# Substitutions in a minibinder against ATP synthase subunit delta

The target is bacterial ATP synthase subunit delta.

Target sequence: MAPSSSEVAERYSEALFDLALENGELDAVERDLLSLEKALANSEDLRRLIKSPVFDNDTKQAGLVAVLERAAASRTVLNFARLLSANGRASALPGIIAAFNRRLAKHRGRVAAEAISAKPLTDEQERDLRSRLEAAVGKTVELSTQVDPSLLGGLIVKVGSRMIDSSLRTKLNRLQQTLKEA

Starting binder sequence: MKEPEKFEEVLEELLLDFEIILFRYPKKLGDEELEIIEEFFEELFEEIYKEFVEENDDEEEEEEIKKLVKKFLEKLKKQLKKFKEIFFENQ

Co-folded model of the target and the binder:
């Protein structure tokens, strides 16, 4: 089934979000997309530019880049706008912004974590663990602790999340492995 | 039996996969990696074309599908060229 405009927006927003998260740029990308969203809201010409088939992709790119450069946007968002325009997807930009913001809101929500240890954690150990988890995750962590004496001196930490579909990850990993072997 | 519109939908989905892979991993993709990715997607387009042709006896539909494959291969190559301009040539 052909990708809907909503599917295009979800796919690009997920990729942008994951890239920004990997690079520690979530705040910068949020700021840049907010600035672009405001520019779209305030300019009928910019909205027409990204939506109309009359303008070629180079023209759409130039307009988006000019707005983003004036706002001192990050290289990540500038390159995103360039590629999105070059691929003929500029009209998806409003949907991408909305989907990115929904992802960001979920990411900044509370994350449940469970620590399972062979012996009860001390208060100091629990505080230290919470602090390290919050630094690694970038969110407030609701930590609960359990004791399982069958553990042979180990600590198991579960942070949120579900099993990710391994099919897509496998394809990407094979591609990356092929590229790294030389 | 797939109609040409359903075939085009599959090609559009694959082109989107290609776009996302390029955008997601820009720092990991040199010329050799891009060639491998390009060949991988070209082979996918050809495999899907062959499946459709084997299940379809209509010569007019076959010619239309061949034009679609050519169109999408040209889109893929154009997108690859633009990716290189954005990430490799403008430092």
């Amino acid at each position: 089934m052909a990708p809907s405009s909503s599917e295009v927006a979800e796919r690009y927003s997920e990729a942008l979000f994951d890239l920004a998260l990997e690079n520690g740029e979530l705040d910068a990308v949020e700021r840049d997309l907010l600035s672009l969203e405001k520019a779209l809201a305030n300019s009928e010409d910019l909205r027409r530019l990204i939506k109309s088939p009359v303008f070629d992709n180079d023209t759409k790119q130039a307009g988006l880049v000019a707005v983003l450069e004036r706002a001192a946007a990050s290289r990540t968002v500038l390159n995103f706008a360039r590629l999105l325009s070059a691929n003929g997807r500029a009209s998806a930009l409003p949907g991408i912004i909305a989907a990115f913001n929904r992802r960001l809101a979920k990411h900044r929500g509370r994350v449940a974590a469970e620590a399972i240890s062979a012996k009860p954690l001390t208060d100091e150990q629990e505080r230290d663990l919470r602090s390290r988890l919050e630094a690694a995750v970038g969110k407030t962590v609701e930590l609960s602790t359990q004791v399982d004496p069958s553990l042979l001196g180990g600590l198991i930490v579960k942070v949120g999340s579900r099993m990710i579909d391994s099919s897509l990850r496998t394809k990407l990993n094979r591609l990356q492995q092929t590229l790294k072997e030389a | 039996m797939k109609e040409p519109e359903k075939f085009e939908e599959v090609l559009e989905e694959l082109l989107l996969d290609f776009e996302i892979i390029l955008f997601r991993y820009p720092k990991k993709l040199g010329d050799e990696e891009l060639e491998i990715i390009e060949e991988f997607f070209e082979e996918l387009f050809e495999e899907i074309y062959k499946e459709f042709v084997e299940e379809n006896d209509d010569e007019e539909e076959e010619e239309e599908i061949k034009k679609l494959v050519k169109k999408f291969l040209e889109k893929l190559k154009k997108q690859l060229k633009k990716f290189k301009e954005i990430f490799f040539e403008n430092q």

Every structure and outcome here is computed, and none has been confirmed by experiment.

## Helix 1 and the target's N-terminal region

What happens when the binder receives p.Glu9Asp and p.Glu13Asp, both in helix 1?

Prediction: Predicted binding is essentially unchanged, so the parent sequence stays. Asp9 keeps glutamate's contacts with target Met1 and Ala2. Asp13 gains a salt bridge to target Arg11 but remains near the like-charged Glu7.

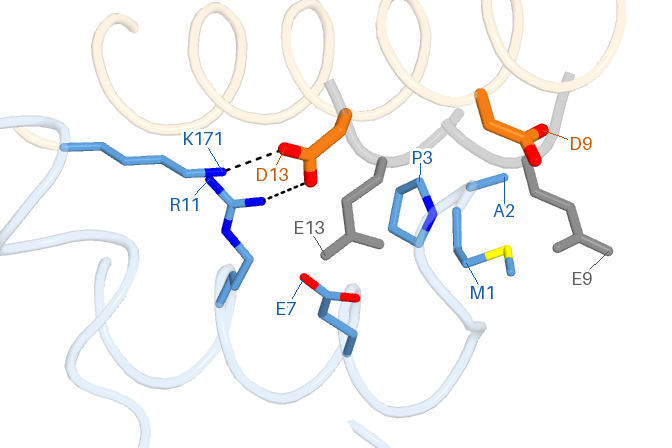
Substitutions p.Glu9Asp and p.Glu13Asp near target Met1, Ala2, Glu7 and Arg11, with old side chains gray, new ones orange and target residues blue. Throughout, dashed lines are the polar contacts of just the one model drawn; the text follows the consensus of the predictions, so the two can differ.

How does a mutant with p.Ile20Trp and p.Lys28His in helix 1 fare?

Prediction: The modelled interface deteriorates sharply, and the binder cannot be placed reliably. In the parent sequence, Ile20 rests against target Arg11 and Tyr12, while Lys28 has no consistent partner. Tryptophan may be too bulky here.

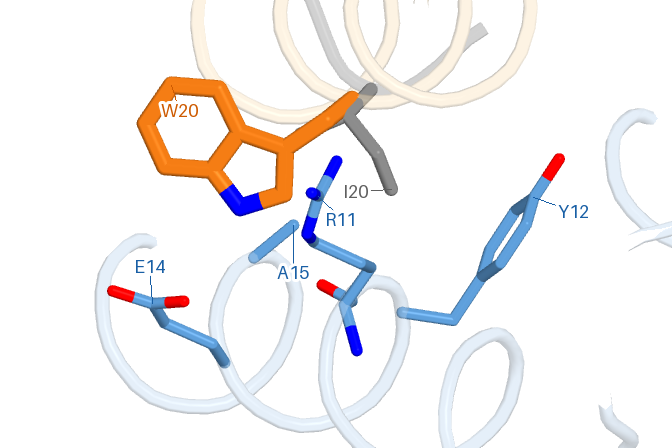
Substitution p.Ile20Trp beside target Arg11, Tyr12 and Ala15.

What follows from p.Leu16Ile in helix 1 with p.Lys82Leu in helix 3?

Prediction: Predicted affinity decreases greatly. Binder residue 16 retains target Arg11 and Tyr12 but loses Pro3 and Val8, perhaps because isoleucine branches closer to the backbone. Leu82 still touches target Ala86 but cannot form lysine's salt bridge to Asp58. The binder shifts, and either substitution could be responsible.

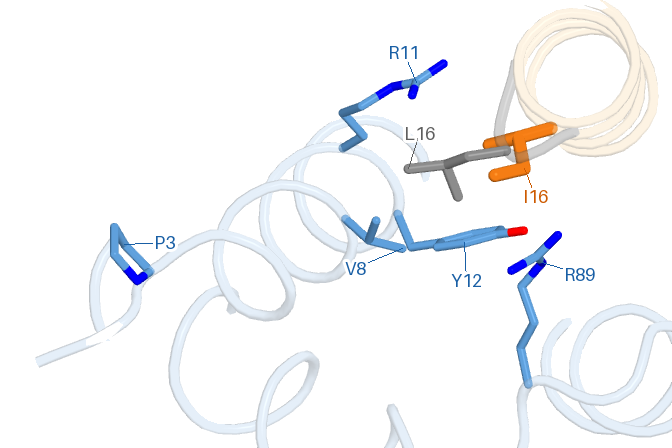
Substitution p.Leu16Ile among target Pro3, Val8, Arg11 and Tyr12.

## The middle of helix 1 and its neighbors

What is the effect of p.Glu19Arg with p.Phe23Tyr?

Prediction: The pair is computed to be highly unfavorable, leaving no trustworthy binding arrangement. The binder's Glu19 normally hydrogen-bonds to target Tyr12 and pairs with Arg89, which arginine would probably repel. Its Phe23 occupies a hydrophobic patch of target Ala15, Leu16, Leu19, Phe80 and Leu83.

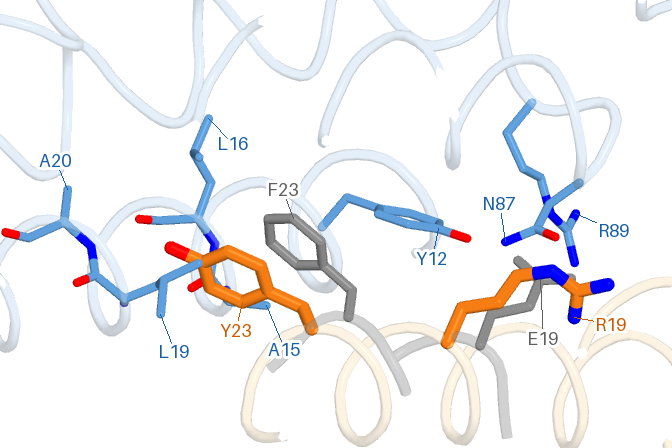
Substitutions p.Glu19Arg and p.Phe23Tyr laid onto the parent's pose, near target Tyr12, Leu16, Leu19 and Arg89.

And if p.Phe23Tyr comes with p.Glu12Gln?

Prediction: Predicted binding is much reduced. Binder Gln12 adds target Ala2 to the existing Pro3 contact. Tyr23 keeps the hydrophobic patch and hydrogen-bonds to the backbone of target Thr76, while binder residues 9, 16 and 86 each lose a partner. Burying a hydroxyl may be costly, though these contacts do not settle the cause.

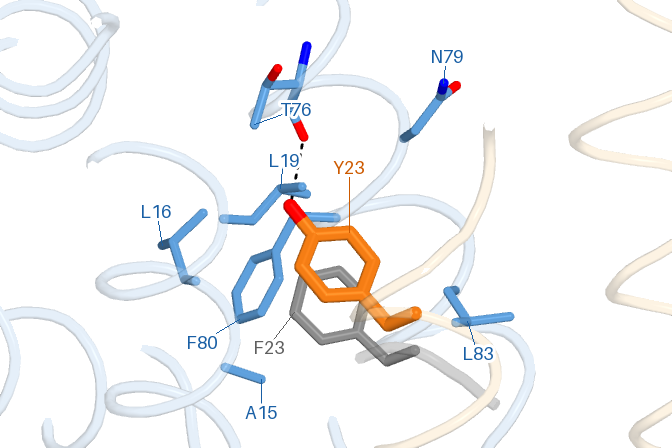
Substitution p.Phe23Tyr among target Leu16, Leu19, Thr76, Phe80 and Leu83.

## Where helices 1 and 3 meet the target

How does the binder respond to p.Ile20Trp with p.Ile86Thr?

Prediction: This mutant is predicted to be severely damaging, and its position on the target is unresolved. Threonine puts a polar group where binder Ile86 lies against target Asn79, Arg82 and Leu83. Both Trp20 mutants lack a reliable pose, suggesting crowding at target Arg11 and Tyr12, although tryptophan is never tried alone.

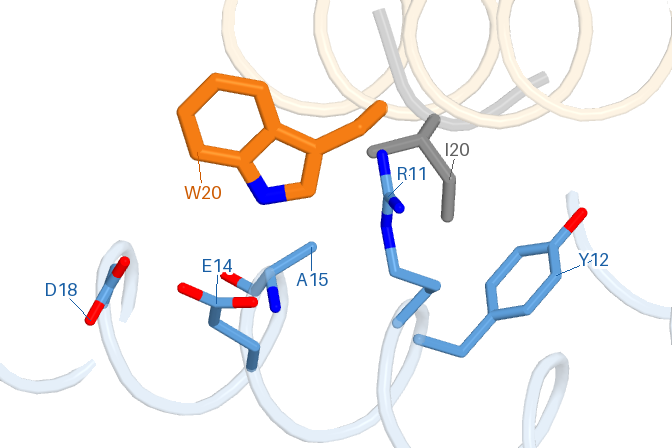
Substitution p.Ile20Trp near target Arg11, Tyr12, Ala15 and Asp18.

What about p.Glu9Asp with p.Ile86Val?

Prediction: Both together are predicted to be tolerated, with no clear gain, and neither is carried forward. Binder Asp9 adds hydrogen bonds to the backbone of target Met1 and Ala2. Val86, smaller but still nonpolar, keeps all of isoleucine's partners.

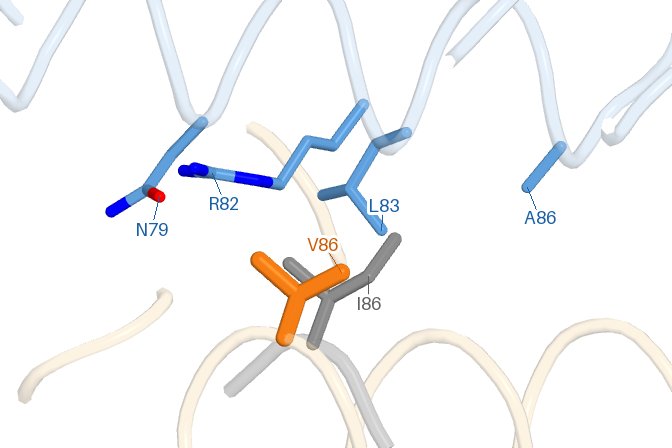
Substitution p.Ile86Val facing target Asn79, Arg82 and Leu83.

What results from combining p.Glu19Lys and p.Gln79Tyr?

Prediction: Predicted affinity decreases steeply, with no dependable model of the complex. Tyrosine adds bulk where binder Gln79 meets target Asn87. Lysine, like arginine earlier, replaces the acid facing target Arg89 with a positive charge, so repulsion is a plausible shared cause.

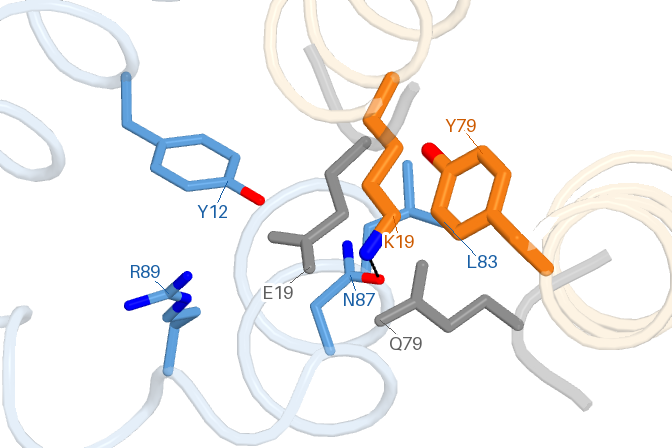
Substitutions p.Glu19Lys and p.Gln79Tyr near target Tyr12, Asn87 and Arg89.

How does p.Glu9Asp perform alongside p.Phe23Leu?

Prediction: The modelled interface improves, and this mutant becomes the parent sequence. Binder Asp9 still touches target Met1 and Ala2. Leu23 keeps target Phe80 and Leu83, gives up Ala15, Leu16 and Leu19, and reaches Tyr12. A compact aliphatic side chain may fit this patch more comfortably than a ring, but neither substitution is tested alone.

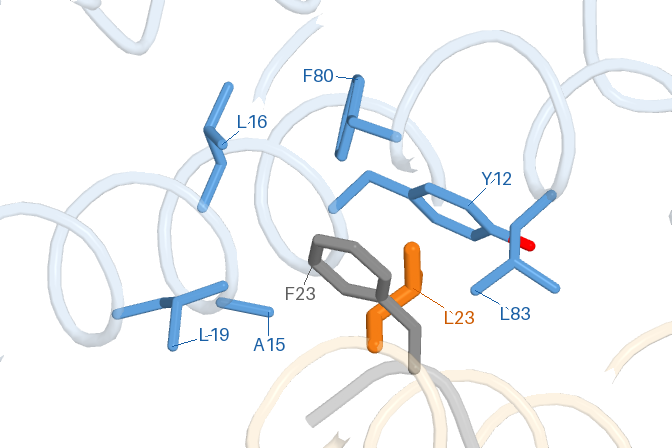
Substitution p.Phe23Leu among target Tyr12, Ala15, Leu16, Phe80 and Leu83.

## The flanks and core of the interface

What do p.Tyr25Leu in helix 1 and p.Phe87Val in helix 3 do?

Prediction: Predicted binding is greatly reduced. Binder residue 25 has no stable target contact before or after. Val87 loses phenylalanine's contact with target Asn79, and the pose moves. The two rings may help seat the binder, despite their sparse contacts.

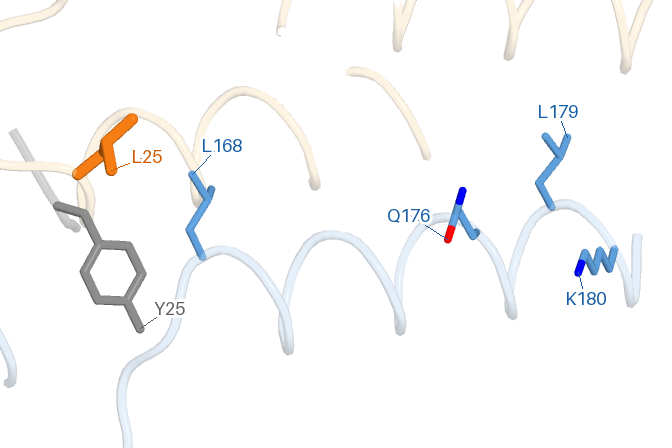
Substitution p.Tyr25Leu near target Gln176, Leu179 and Lys180.

What if p.Tyr25Val is paired with p.Ile37Val in helix 2?

Prediction: The combination is computed to be strongly unfavorable. Binder Val25 grazes target Leu179, and Val37 rests against it, whereas Ile37 only brushed Leu175 and Leu179. These contacts do not explain the decline, though both mutants lacking Tyr25 fare poorly.

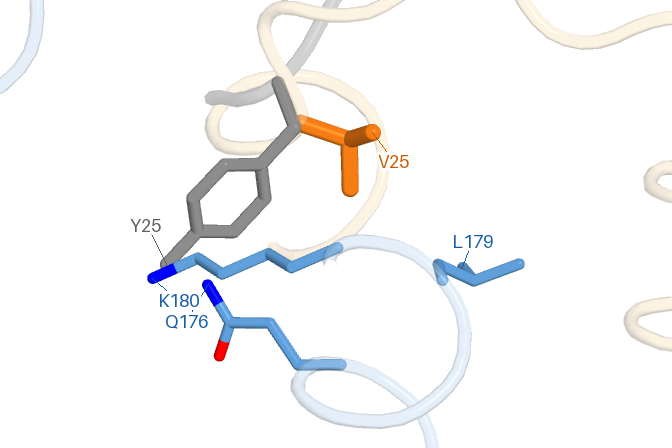
Substitution p.Tyr25Val near target Gln176, Leu179 and Lys180.

How do p.Glu13Tyr and p.Pro26Ser, both in helix 1, affect the complex?

Prediction: Predicted affinity increases, and both substitutions enter the parent sequence. Binder Glu13 had paired with target Arg11 while lying near the negative Glu7. Tyr13 instead hydrogen-bonds to Glu7 and lies against Ala2 and Pro3, plausibly relieving repulsion while adding packing. Ser26 touches target Leu19 more lightly than proline, and binder Lys27 now contacts that leucine. The credit cannot be divided.

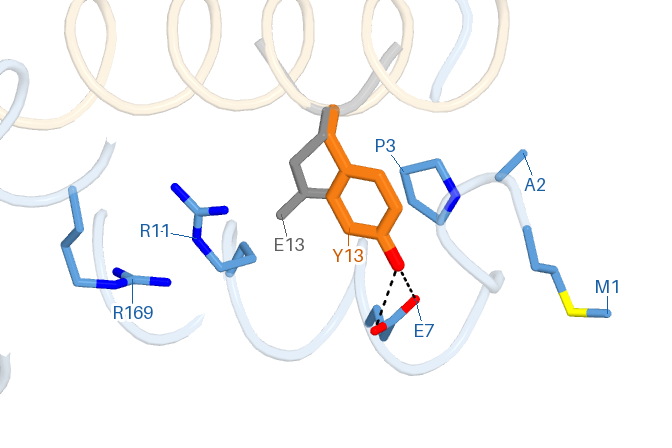
Substitution p.Glu13Tyr beside target Ala2, Pro3, Glu7 and Arg11.

What comes of p.Glu39Gln in helix 2 with p.Phe87Tyr?

Prediction: Predicted binding is about the same, and the parent sequence stands. Binder residue 39 makes no regular target contact in either form. Tyr87 preserves the ring and its packing against target Asn79 and Leu83.

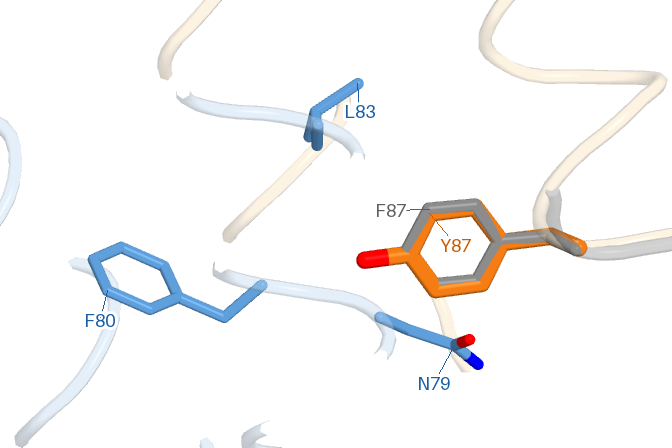
Substitution p.Phe87Tyr near target Asn79, Phe80 and Leu83.

What is the outcome of p.Phe7Leu with p.Ile20Val in helix 1?

Prediction: The mutant is predicted to be tolerated but is not adopted. Binder residue 7 has no lasting target contact either way. Val20 keeps target Arg11 and Tyr12, consistent with a site suited to modest nonpolar side chains. Elsewhere, small packing gains accompany the loss of binder Lys82's salt bridge to target Asp58.

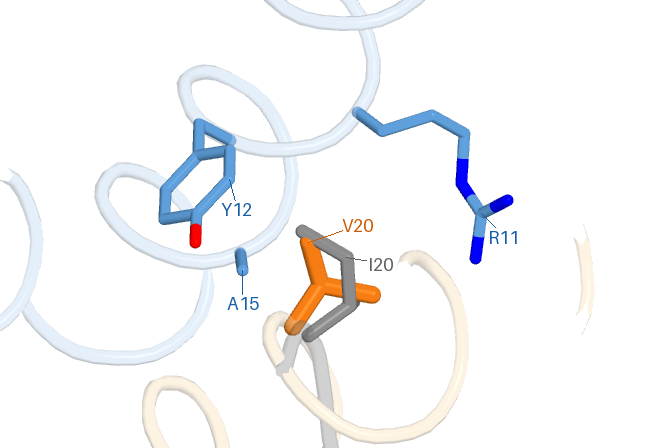
Substitution p.Ile20Val facing target Arg11, Tyr12 and Ala15.

How does the binder fare with p.Leu44Phe in helix 2 and p.Glu89Val in a loop?

Prediction: The modelled interface deteriorates, so the parent sequence is retained. Binder Phe44 just reaches target Leu179, where leucine had no consistent contact, and residue 89 has no steady partner in either form. The contacts offer no clear explanation.

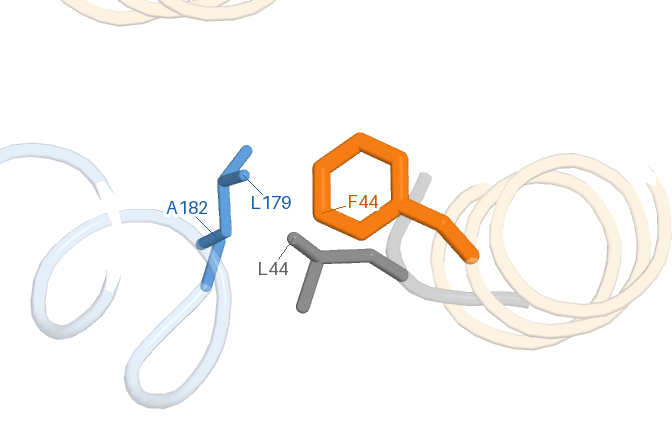
Substitution p.Leu44Phe near target Leu179 and Ala182, with the old binder laid onto the new pose.

## What this target wants from a binder

The best design carries p.Glu9Asp, p.Glu13Tyr, p.Phe23Leu and p.Pro26Ser. Its interface is modelled with confidence, and its predicted binding is much improved over the start.

Final binder sequence: MKEPEKFEDVLEYLLLDFEIILLRYSKKLGDEELEIIEEFFEELFEEIYKEFVEENDDEEEEEEIKKLVKKFLEKLKKQLKKFKEIFFENQ

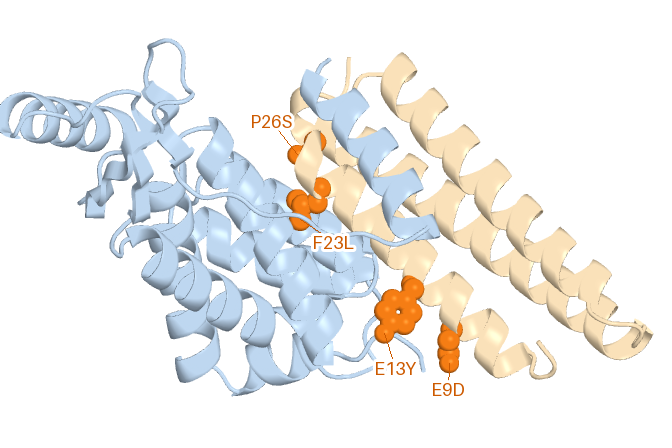
The final complex, with the target pale blue, the binder pale orange and side chains that differ from the start as orange spheres.

Because the substitutions come in pairs, preferences at single positions are inferences. The predictions favor a binder whose helix 1 presents moderately sized nonpolar side chains: Leu16 against target Pro3, Val8 and Tyr12, isoleucine or valine at 20 against Arg11 and Tyr12, and Leu23 against Phe80 and Leu83. Around them, the favored design has an acid at 19 facing target Arg89, a neutral tyrosine at 13 beside Glu7, and Tyr25 toward Gln176 and Leu179.

On helix 3, the predictions favor isoleucine or valine at 86 and an aromatic ring at 87, both near target Asn79 and Leu83. They disfavor mutants with a positive charge at binder position 19, tryptophan at 20, tyrosine at 23, aliphatic replacements at 25, or isoleucine at 16 combined with leucine at 82.